# Sequence changes in a minibinder against a VOC domain-containing protein

The target was a VOC domain-containing protein from Alphaproteobacteria.

Target sequence: MAKPTMIFVNLPVSNLAHATAFYEAIGATKNAQFSDHTASCMVISDTIHVMLLTHDKFREFTPKKIADTKTTSEVLICLSADSRDAVDGYVAKATGAGGSADPSPRQDYGFMYGRSFEDPDGHIWEVMWMDVEAAMKAQSAAATA

Starting binder sequence: GELILGVARPMRNGYARFIFPYRDKDGVIRTAIIDVAVKGKTDQQVLAEAIRQWREYVKRVEQ

The predicted pose of the binder on its target:
Amino acid sequence: MAKPTMIFVNLPVSNLAHATAFYEAIGATKNAQFSDHTASCMVISDTIHVMLLTHDKFREFTPKKIADTKTTSEVLICLSADSRDAVDGYVAKATGAGGSADPSPRQDYGFMYGRSFEDPDGHIWEVMWMDVEAAMKAQSAAATA
Amino acid sequence: GELILGVARPMRNGYARFIFPYRDKDGVIRTAIIDVAVKGKTDQQVLAEAIRQWREYVKRVEQ
């Protein structure tokens, strides 16, 4: 059986236009074909999609209550990034677009670096970079010392 | 085994947890979880120890 190759994350948002602009600011592209006044389909990469949904639309898909993500956490969503600067770039773009920086402590292990941000509704995203070749090389040198 | 990425999470018990997705010798994606004590180590030493333990684990399971 073939394994899944894509993820679609559905997030309830209090203001669809504001959330759409936020995700565009951090680098996502809106797919207009699958968007309307109740939903924005945001493409982060070929395999990673986020559906931003008004609360009324989100309630059509679940019998459960929508969590108050300003005060509670249910999920942390982690993305990979291509460089240390890309990690910092995500956080800078998020804060400039109405999000918040660093709900979690920064993690800096030299060749591995991560930060986090919140969207305007309080959903927490993490971004992590690792220079795998450099980290493996540095480990090998330490092992022989 | 070919390391793909790492995600790290500090823990309250003085350890950092490293989650390493990697490709094994048969091309299958697997995940290793390595906990490293952080006391007495620089950040780079913590990461190096995590990778050392991952290499040792993969060597054992891929014999």

No experiments stand behind these structures or binding outcomes; all are computed predictions.

## 1. Q44W

The starting design served as the template, meaning the best design so far. This mutant replaced Gln44 in its helix with tryptophan. The template had no reliable placement on the target, so none of its contacts could be assigned. Against the target, Q44W made for an essentially unchanged binder in the predictions. The placement remained uncertain, and the change was not kept.

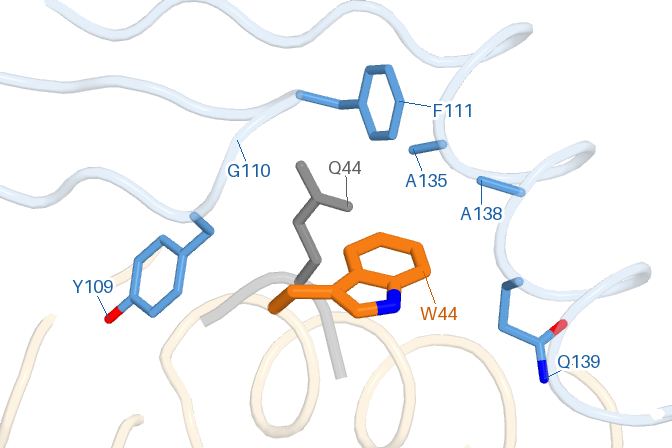
Q44W, with the old side chain in gray, the new one in orange, and target residues including Tyr109, Phe111 and Gln139 in blue. These views use one predicted model apiece and draw its polar contacts as dashes; the description keeps to bonds found in a majority of the models.

## 2. R9M + D43Y

Binder Arg9, in the first strand, became methionine, and helix residue Asp43 became tyrosine. Neither had known partners. Bottom line on R9M + D43Y: poorer predicted binding. With no dependable pose for the mutant either, the loss could not be traced to a contact or to either change alone.

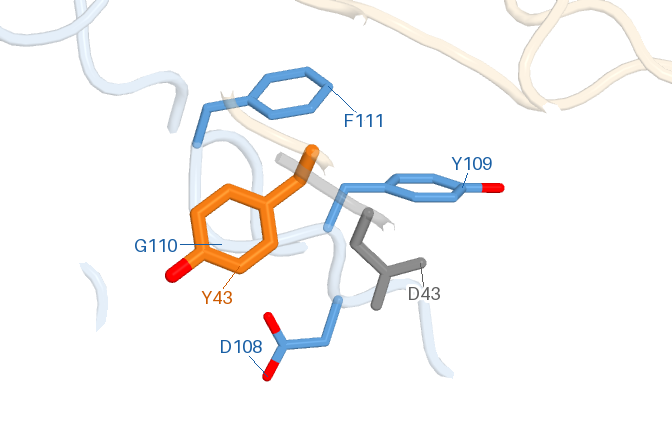
D43Y beside target Asp108, Tyr109, Gly110 and Phe111.

## 3. F18I

Phe18, in the binder's second strand and with unresolved contacts, traded its ring for a branched isoleucine. The F18I variant was predicted to bind about as strongly as the template. Ile18 rested against target Met112, a reasonable hydrophobic pairing that brought no evident advantage, so phenylalanine stayed.

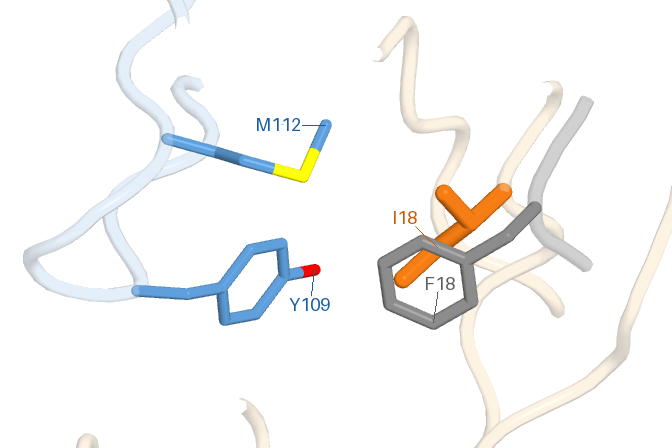
F18I with target Tyr109 and Met112.

## 4. R55I

Arg55 in the binder's helix, its partners also undefined, became isoleucine. Once R55I was in place, the modelled binder held the target much as before. Ile55 lay against target Met136. Trading a charge for this nonpolar contact apparently gained little, and the template stood.

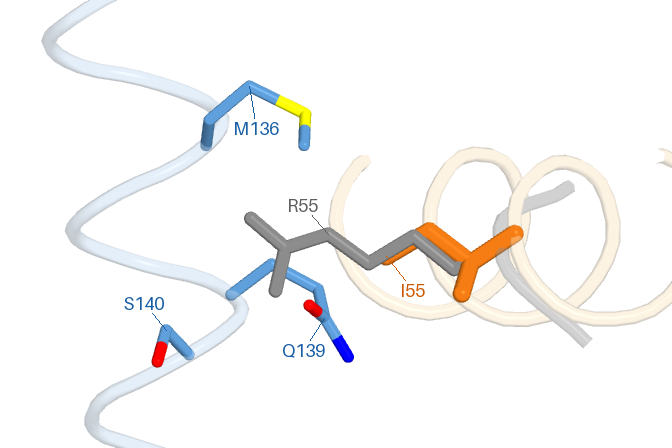
R55I near target Met136, Gln139 and Ser140.

## 5. L47D

This change put a short, charged aspartate in place of binder Leu47, a helix residue with no assignable contacts. With L47D, predicted binding came out weaker than for the template. No trustworthy pose emerged to explain why, though losing a hydrophobic side chain that also favors helices could plausibly have hurt.

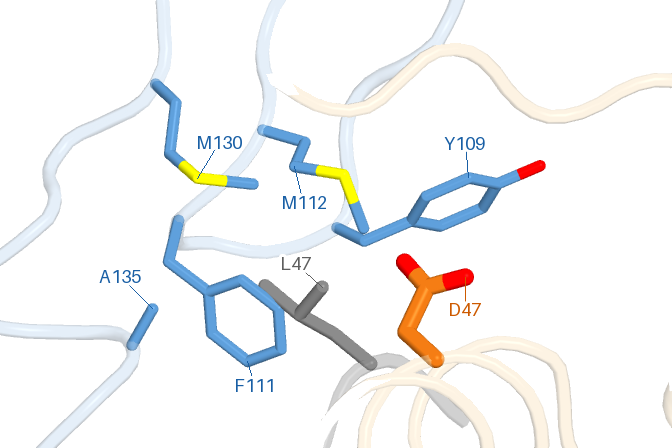
L47D among target Tyr109, Phe111, Met112, Met130 and Ala135.

## 6. Q44L + R55K

In the helix of the still unplaced template, Gln44 became leucine and Arg55 became lysine. Against the target, the pair made for a binder of about the same predicted strength. Leu44 met target Phe111, while Lys55 lay along target Met136 and Gln139 and hydrogen-bonded to Gln139 and Ser140. These sensible-looking contacts did not explain the lack of gain, and neither change was retained.

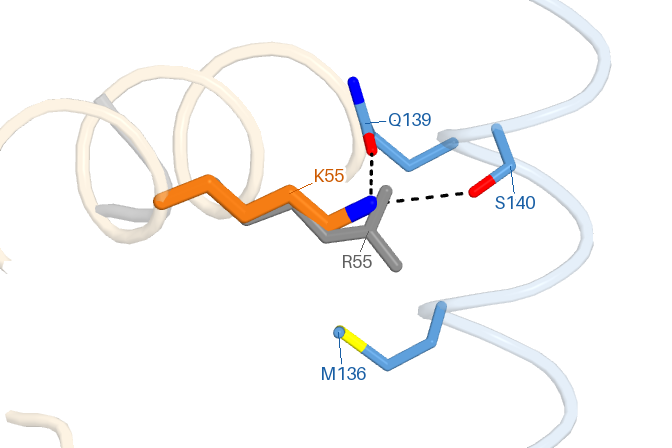
R55K alongside target Met136, Gln139 and Ser140.

## 7. A16T

Ala16, in the binder's second strand and without defined contacts, became threonine. Bottom line on A16T: improved predicted binding, which made this the new template. Thr16 only grazed target Tyr109, hardly enough to account for the gain. Beta-branched residues suit strands, so threonine may have helped by steadying the binder's sheet.

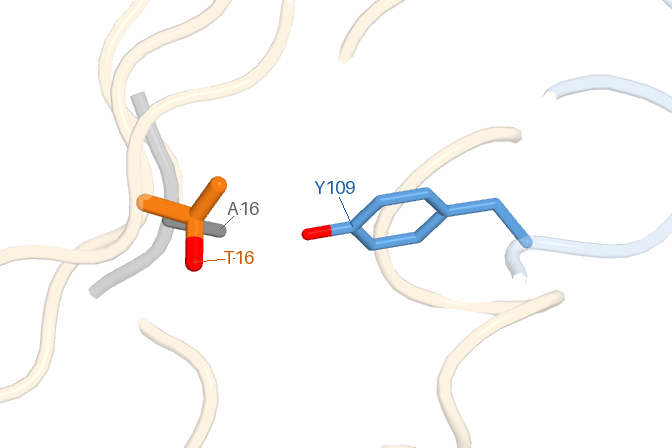
A16T next to target Tyr109.

## 8. L5F

Binder loop residue Leu5, which lightly brushed target Ser80, Met128, Met130 and Val132, became phenylalanine. The L5F variant was predicted to bind more strongly and was carried forward. Phe5 settled against target Ser80, Met128, Trp129 and Met130. The broader ring probably filled space that leucine had left open, and flexible methionines generally fit well around aromatic faces.

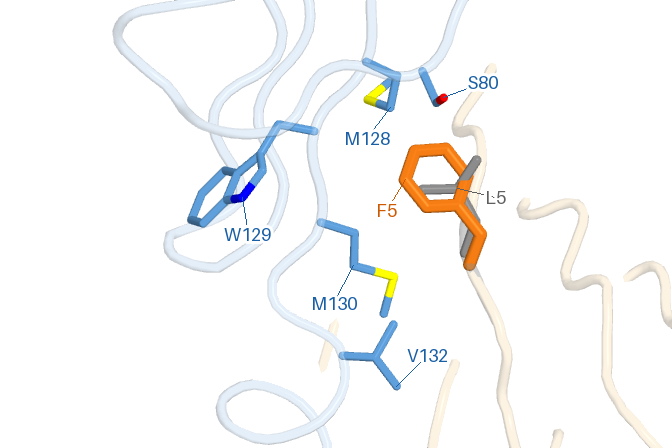
L5F with target Ser80, Met128, Trp129, Met130 and Val132.

## 9. G6T

The next loop residue, Gly6, had only glancing contact with target Met112, Met128 and Met130. Once it became threonine, the binder was predicted to hold the target far more loosely, and its pose was no longer reliable. There may have been no room for a side chain, or the loop may have needed backbone angles that only glycine adopts easily.

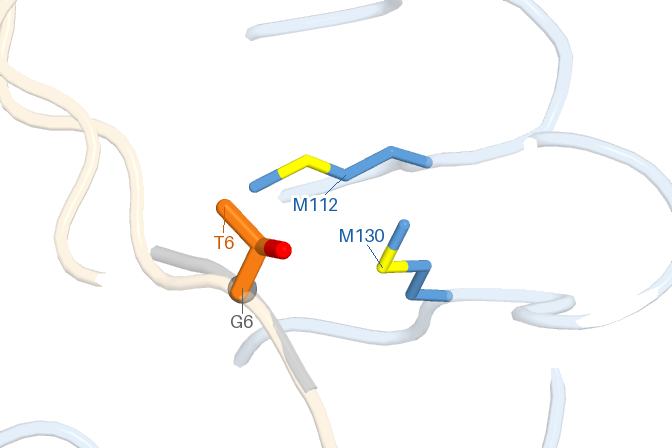
G6T beside target Met112 and Met130.

## 10. I51F

Ile51 in the binder's helix sat against Ala135, Met136 and Gln139 on a target helix. With I51F, computed binding came out far weaker than for the template. The mutant had no settled placement from which to read contacts. A likely explanation was that the larger, rigid ring could not fit where the helices met.

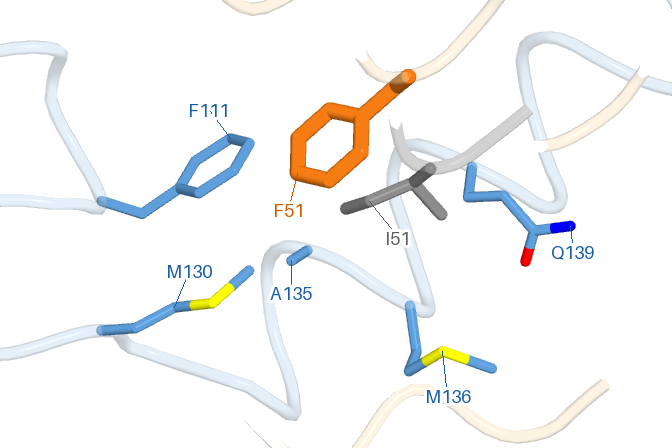
I51F among target Phe111, Met130, Ala135, Met136 and Gln139.

## 11. R52T

Binder helix residue Arg52, which leaned on target Gln139, was shortened to threonine. Against the target, R52T made for a worse binder in the predictions. Thr52 hydrogen-bonded to Gln139 instead of packing against it. That bond perhaps failed to repay the lost contact from arginine's long chain, and threonine is also less comfortable in a helix.

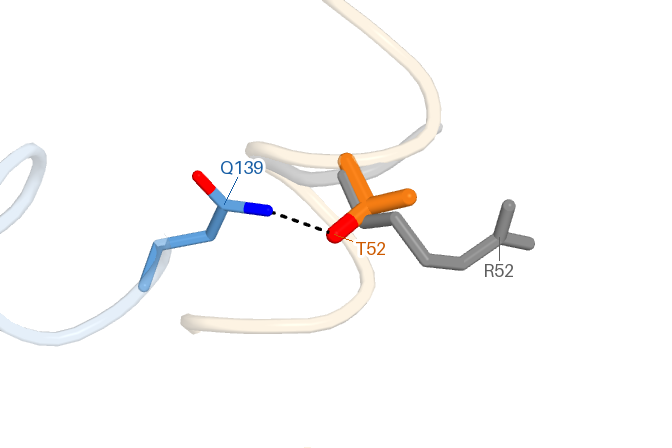
R52T with target Gln139.

## 12. G6L

Here leucine replaced binder Gly6, the loop residue skimming target Met112, Met128 and Met130. Bottom line on G6L: much poorer predicted binding. The pose again became uncertain, even though leucine is chemically well matched to methionines. Taken with G6T, this suggested a limit set by space or backbone shape rather than polarity.

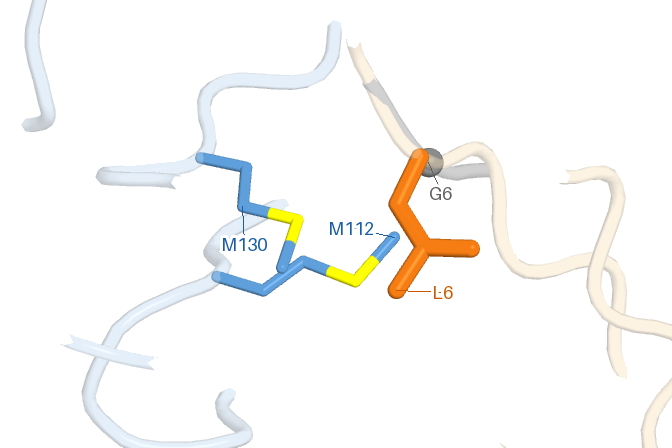
G6L near target Met112 and Met130.

## 13. F5S + R55E

Binder Phe5 became serine and Arg55 became glutamate. The ring had covered target Ser80, Met128, Trp129 and Met130, while the arginine had hydrogen-bonded to target Gln139, Ser140 and the Met136 backbone. The F5S + R55E variant was predicted to bind far less strongly.

Ser5 scarcely reached target Met130 and Val132, and Glu55 touched Met136 without any of those hydrogen bonds. Both the lost aromatic packing and the lost donor groups could have mattered, but this mutant did not separate them.

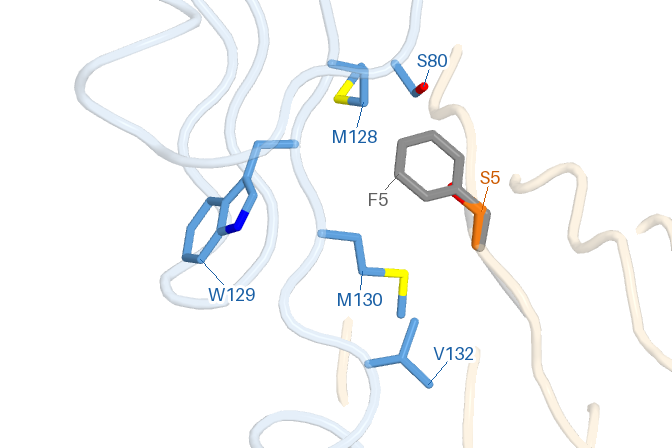
F5S with target Ser80, Met128, Trp129, Met130 and Val132.

## 14. D43N + A48L

In the binder's helix, Asp43 became asparagine and Ala48 became leucine. They had contacted target Tyr109 and Gln139, respectively. Once both changes were in place, the modelled binder held the target more tightly, and this mutant became the template.

Asn43 kept the Tyr109 contact and hydrogen-bonded to the backbone of target Asp108, while Leu48 spanned target Ala138 and Gln139. Elsewhere, binder Gln44 gained packing with target Phe111, and binder Arg55 gained packing with Gln139 but lost its bond to the Met136 backbone. A neutral donor plausibly suited the acidic Asp108 neighborhood, and leucine could cover more of the target helix. Neither change was tried alone, so the credit went to the pair.

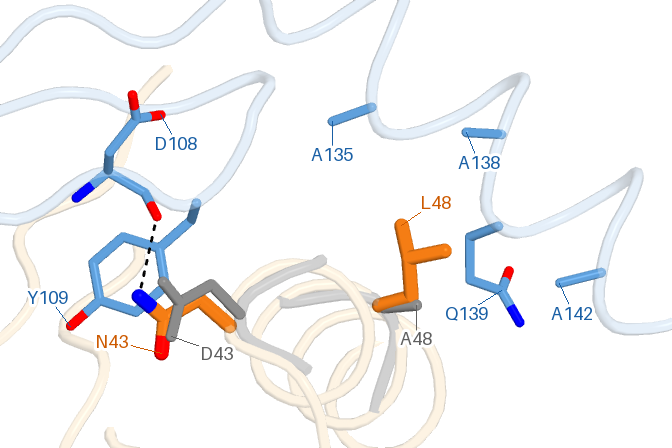
D43N + A48L with target Asp108, Tyr109, Ala135, Ala138, Gln139 and Ala142.

## 15. F20W

Phe20, in the binder's second strand, only just reached target Met130 and was enlarged to tryptophan. With F20W, predicted binding came out weaker than for the template. Trp20 made fuller contact with Met130, and target Met136 gained packing from binder Ile51 and a backbone hydrogen bond from Arg55. However, binder Gln44 and Leu47 both lost target Phe111. The bulkier ring may have nudged the helix off a more valuable contact.

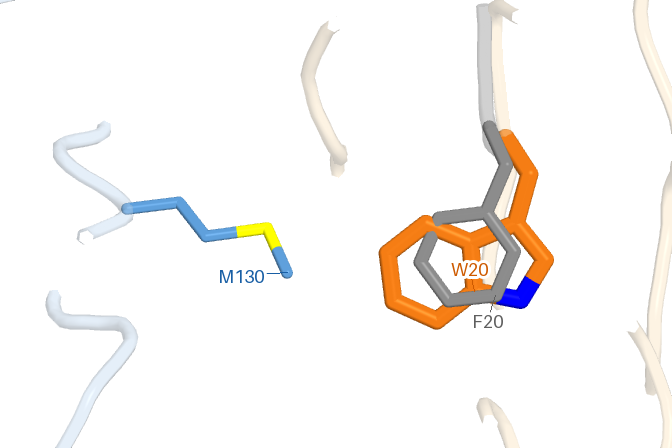
F20W next to target Met130.

## 16. L3W

Binder loop residue Leu3, nestled against target Val132 and Met136, became tryptophan. Against the target, L3W made for a far worse predicted binder. Trp3 kept those partners and added Met130. Binder Arg55 regained its bond to the Met136 backbone, while Gln44 lost target Phe111. These shifts did not readily explain so large a drop, though the big ring may have fitted awkwardly.

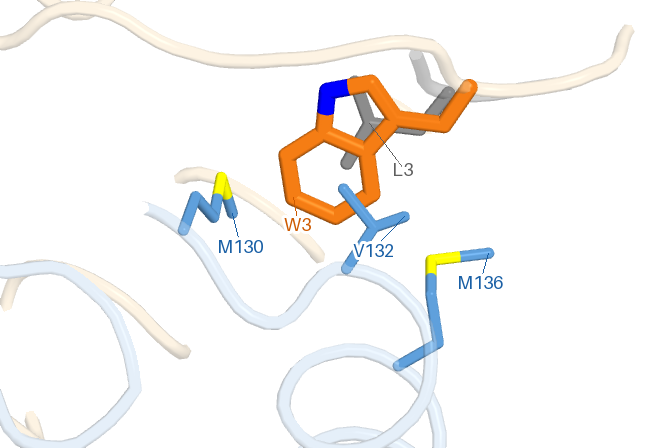
L3W beside target Met130, Val132 and Met136.

## 17. L47I

Leu47 in the binder's helix, seated against target Tyr109, Phe111 and Met112, was swapped for its isomer isoleucine. Bottom line on L47I: poorer computed binding. Ile47 retained Tyr109 and Met112 but lost Phe111, probably because its branch sits closer to the backbone. Together with L47D, this suggested that the position needed leucine's shape as well as its hydrophobicity.

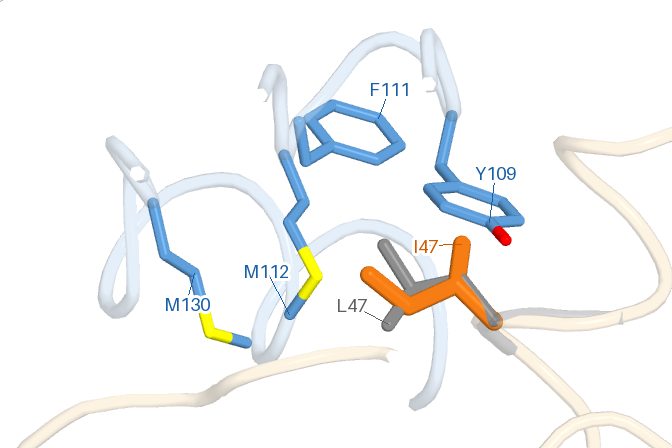
L47I among target Tyr109, Phe111, Met112 and Met130.

## 18. A8W

Ala8, in the binder's first strand, made a backbone hydrogen bond to target Gln107 and tucked against Tyr109 and Met112. The A8W variant was predicted to bind less strongly. Trp8 spread across target Gln107, Tyr109, Met112, Tyr113, Gly114 and Met128, but the hydrogen bond disappeared, and binder Val7 switched from target Cys78 to Met128. The ring likely displaced the strand, costing more than the wider contact returned.

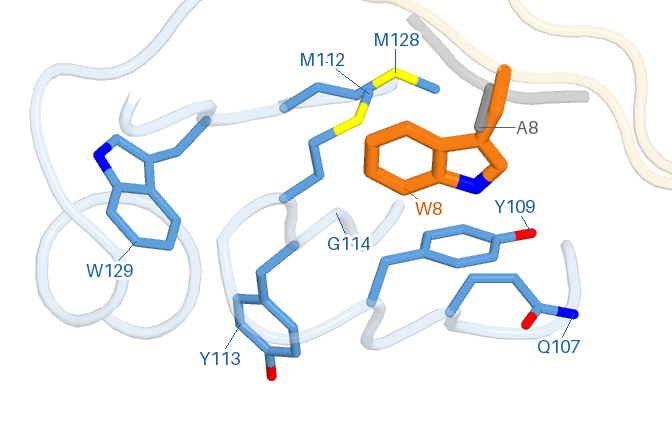
A8W with target residues including Gln107, Tyr109, Met112 and Met128.

## 19. L3K

Lysine replaced binder Leu3 at its contact with target Val132 and Met136. Once L3K was in place, the binder was expected to hold the target far more loosely. Lys3 found no lasting partner on the target. Its charged tip presumably preferred water, leaving that hydrophobic patch uncovered.

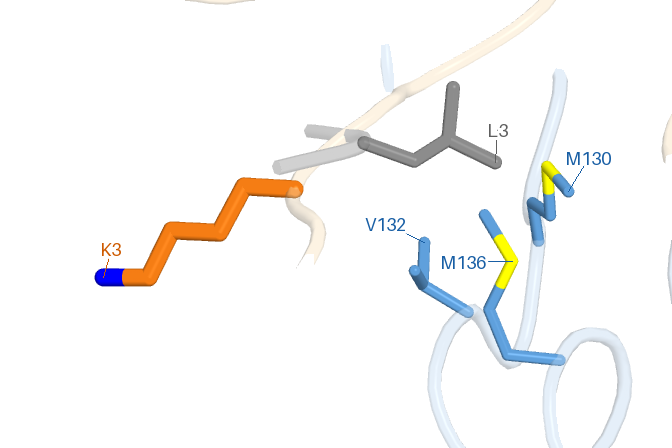
L3K near target Met130, Val132 and Met136.

## The best design and what the predictions favor

The best design was mutant 14, carrying L5F + A16T + D43N + A48L. It was predicted to bind far better than the start, with a confidently modelled interface.

Final binder sequence: GELIFGVARPMRNGYTRFIFPYRDKDGVIRTAIIDVAVKGKTNQQVLLEAIRQWREYVKRVEQ

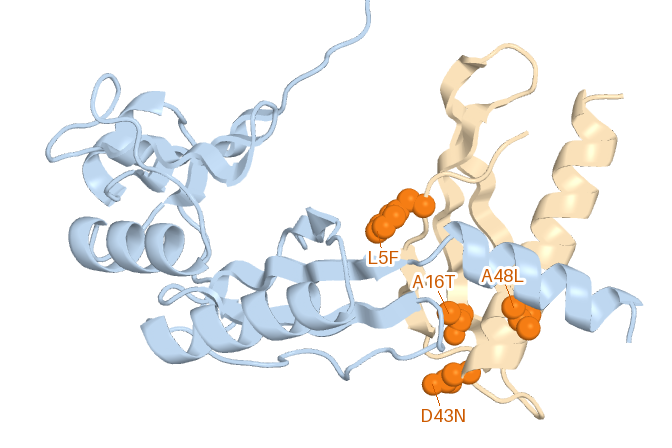
The whole final complex, with the target in pale blue, the binder in pale orange, and side chains that differ from the start as orange spheres.

In the binder's early loop, the predictions favor closely sized hydrophobic residues over the target's methionine-rich surface: leucine at position 3 against Val132 and Met136, and phenylalanine at 5 against Ser80, Met128, Trp129 and Met130. They favor keeping glycine at 6.

In the strands, they favor a small alanine at 8, which preserves the backbone bond to target Gln107, and threonine at 16, possibly for the fold's sake. The final model also had a salt bridge from binder Arg9 to target Glu126, with binder Val7 on target Cys78, Pro10 on target Gln107, and Phe18 on target Tyr109 and Met112, although the value of these contacts was not established.

Along the binder's helix, they favor leucine at 47 against target Tyr109, Phe111 and Met112, isoleucine at 51 against Ala135 and Gln139, arginine at 52, and asparagine at 43 paired with leucine at 48. Binder Gln44 on target Phe111, Trp54 on target Met136, and Arg55 hydrogen-bonded to target Gln139 and Ser140 completed that face.

The predictions disfavor charge at binder positions 3 and 47, a side chain at 6, and oversized rings at 3, 8, 20 and 51. Extra bulk paid off at position 5, but it fared badly where new contacts came at the expense of the packing on target Phe111 or the backbone bond to Gln107.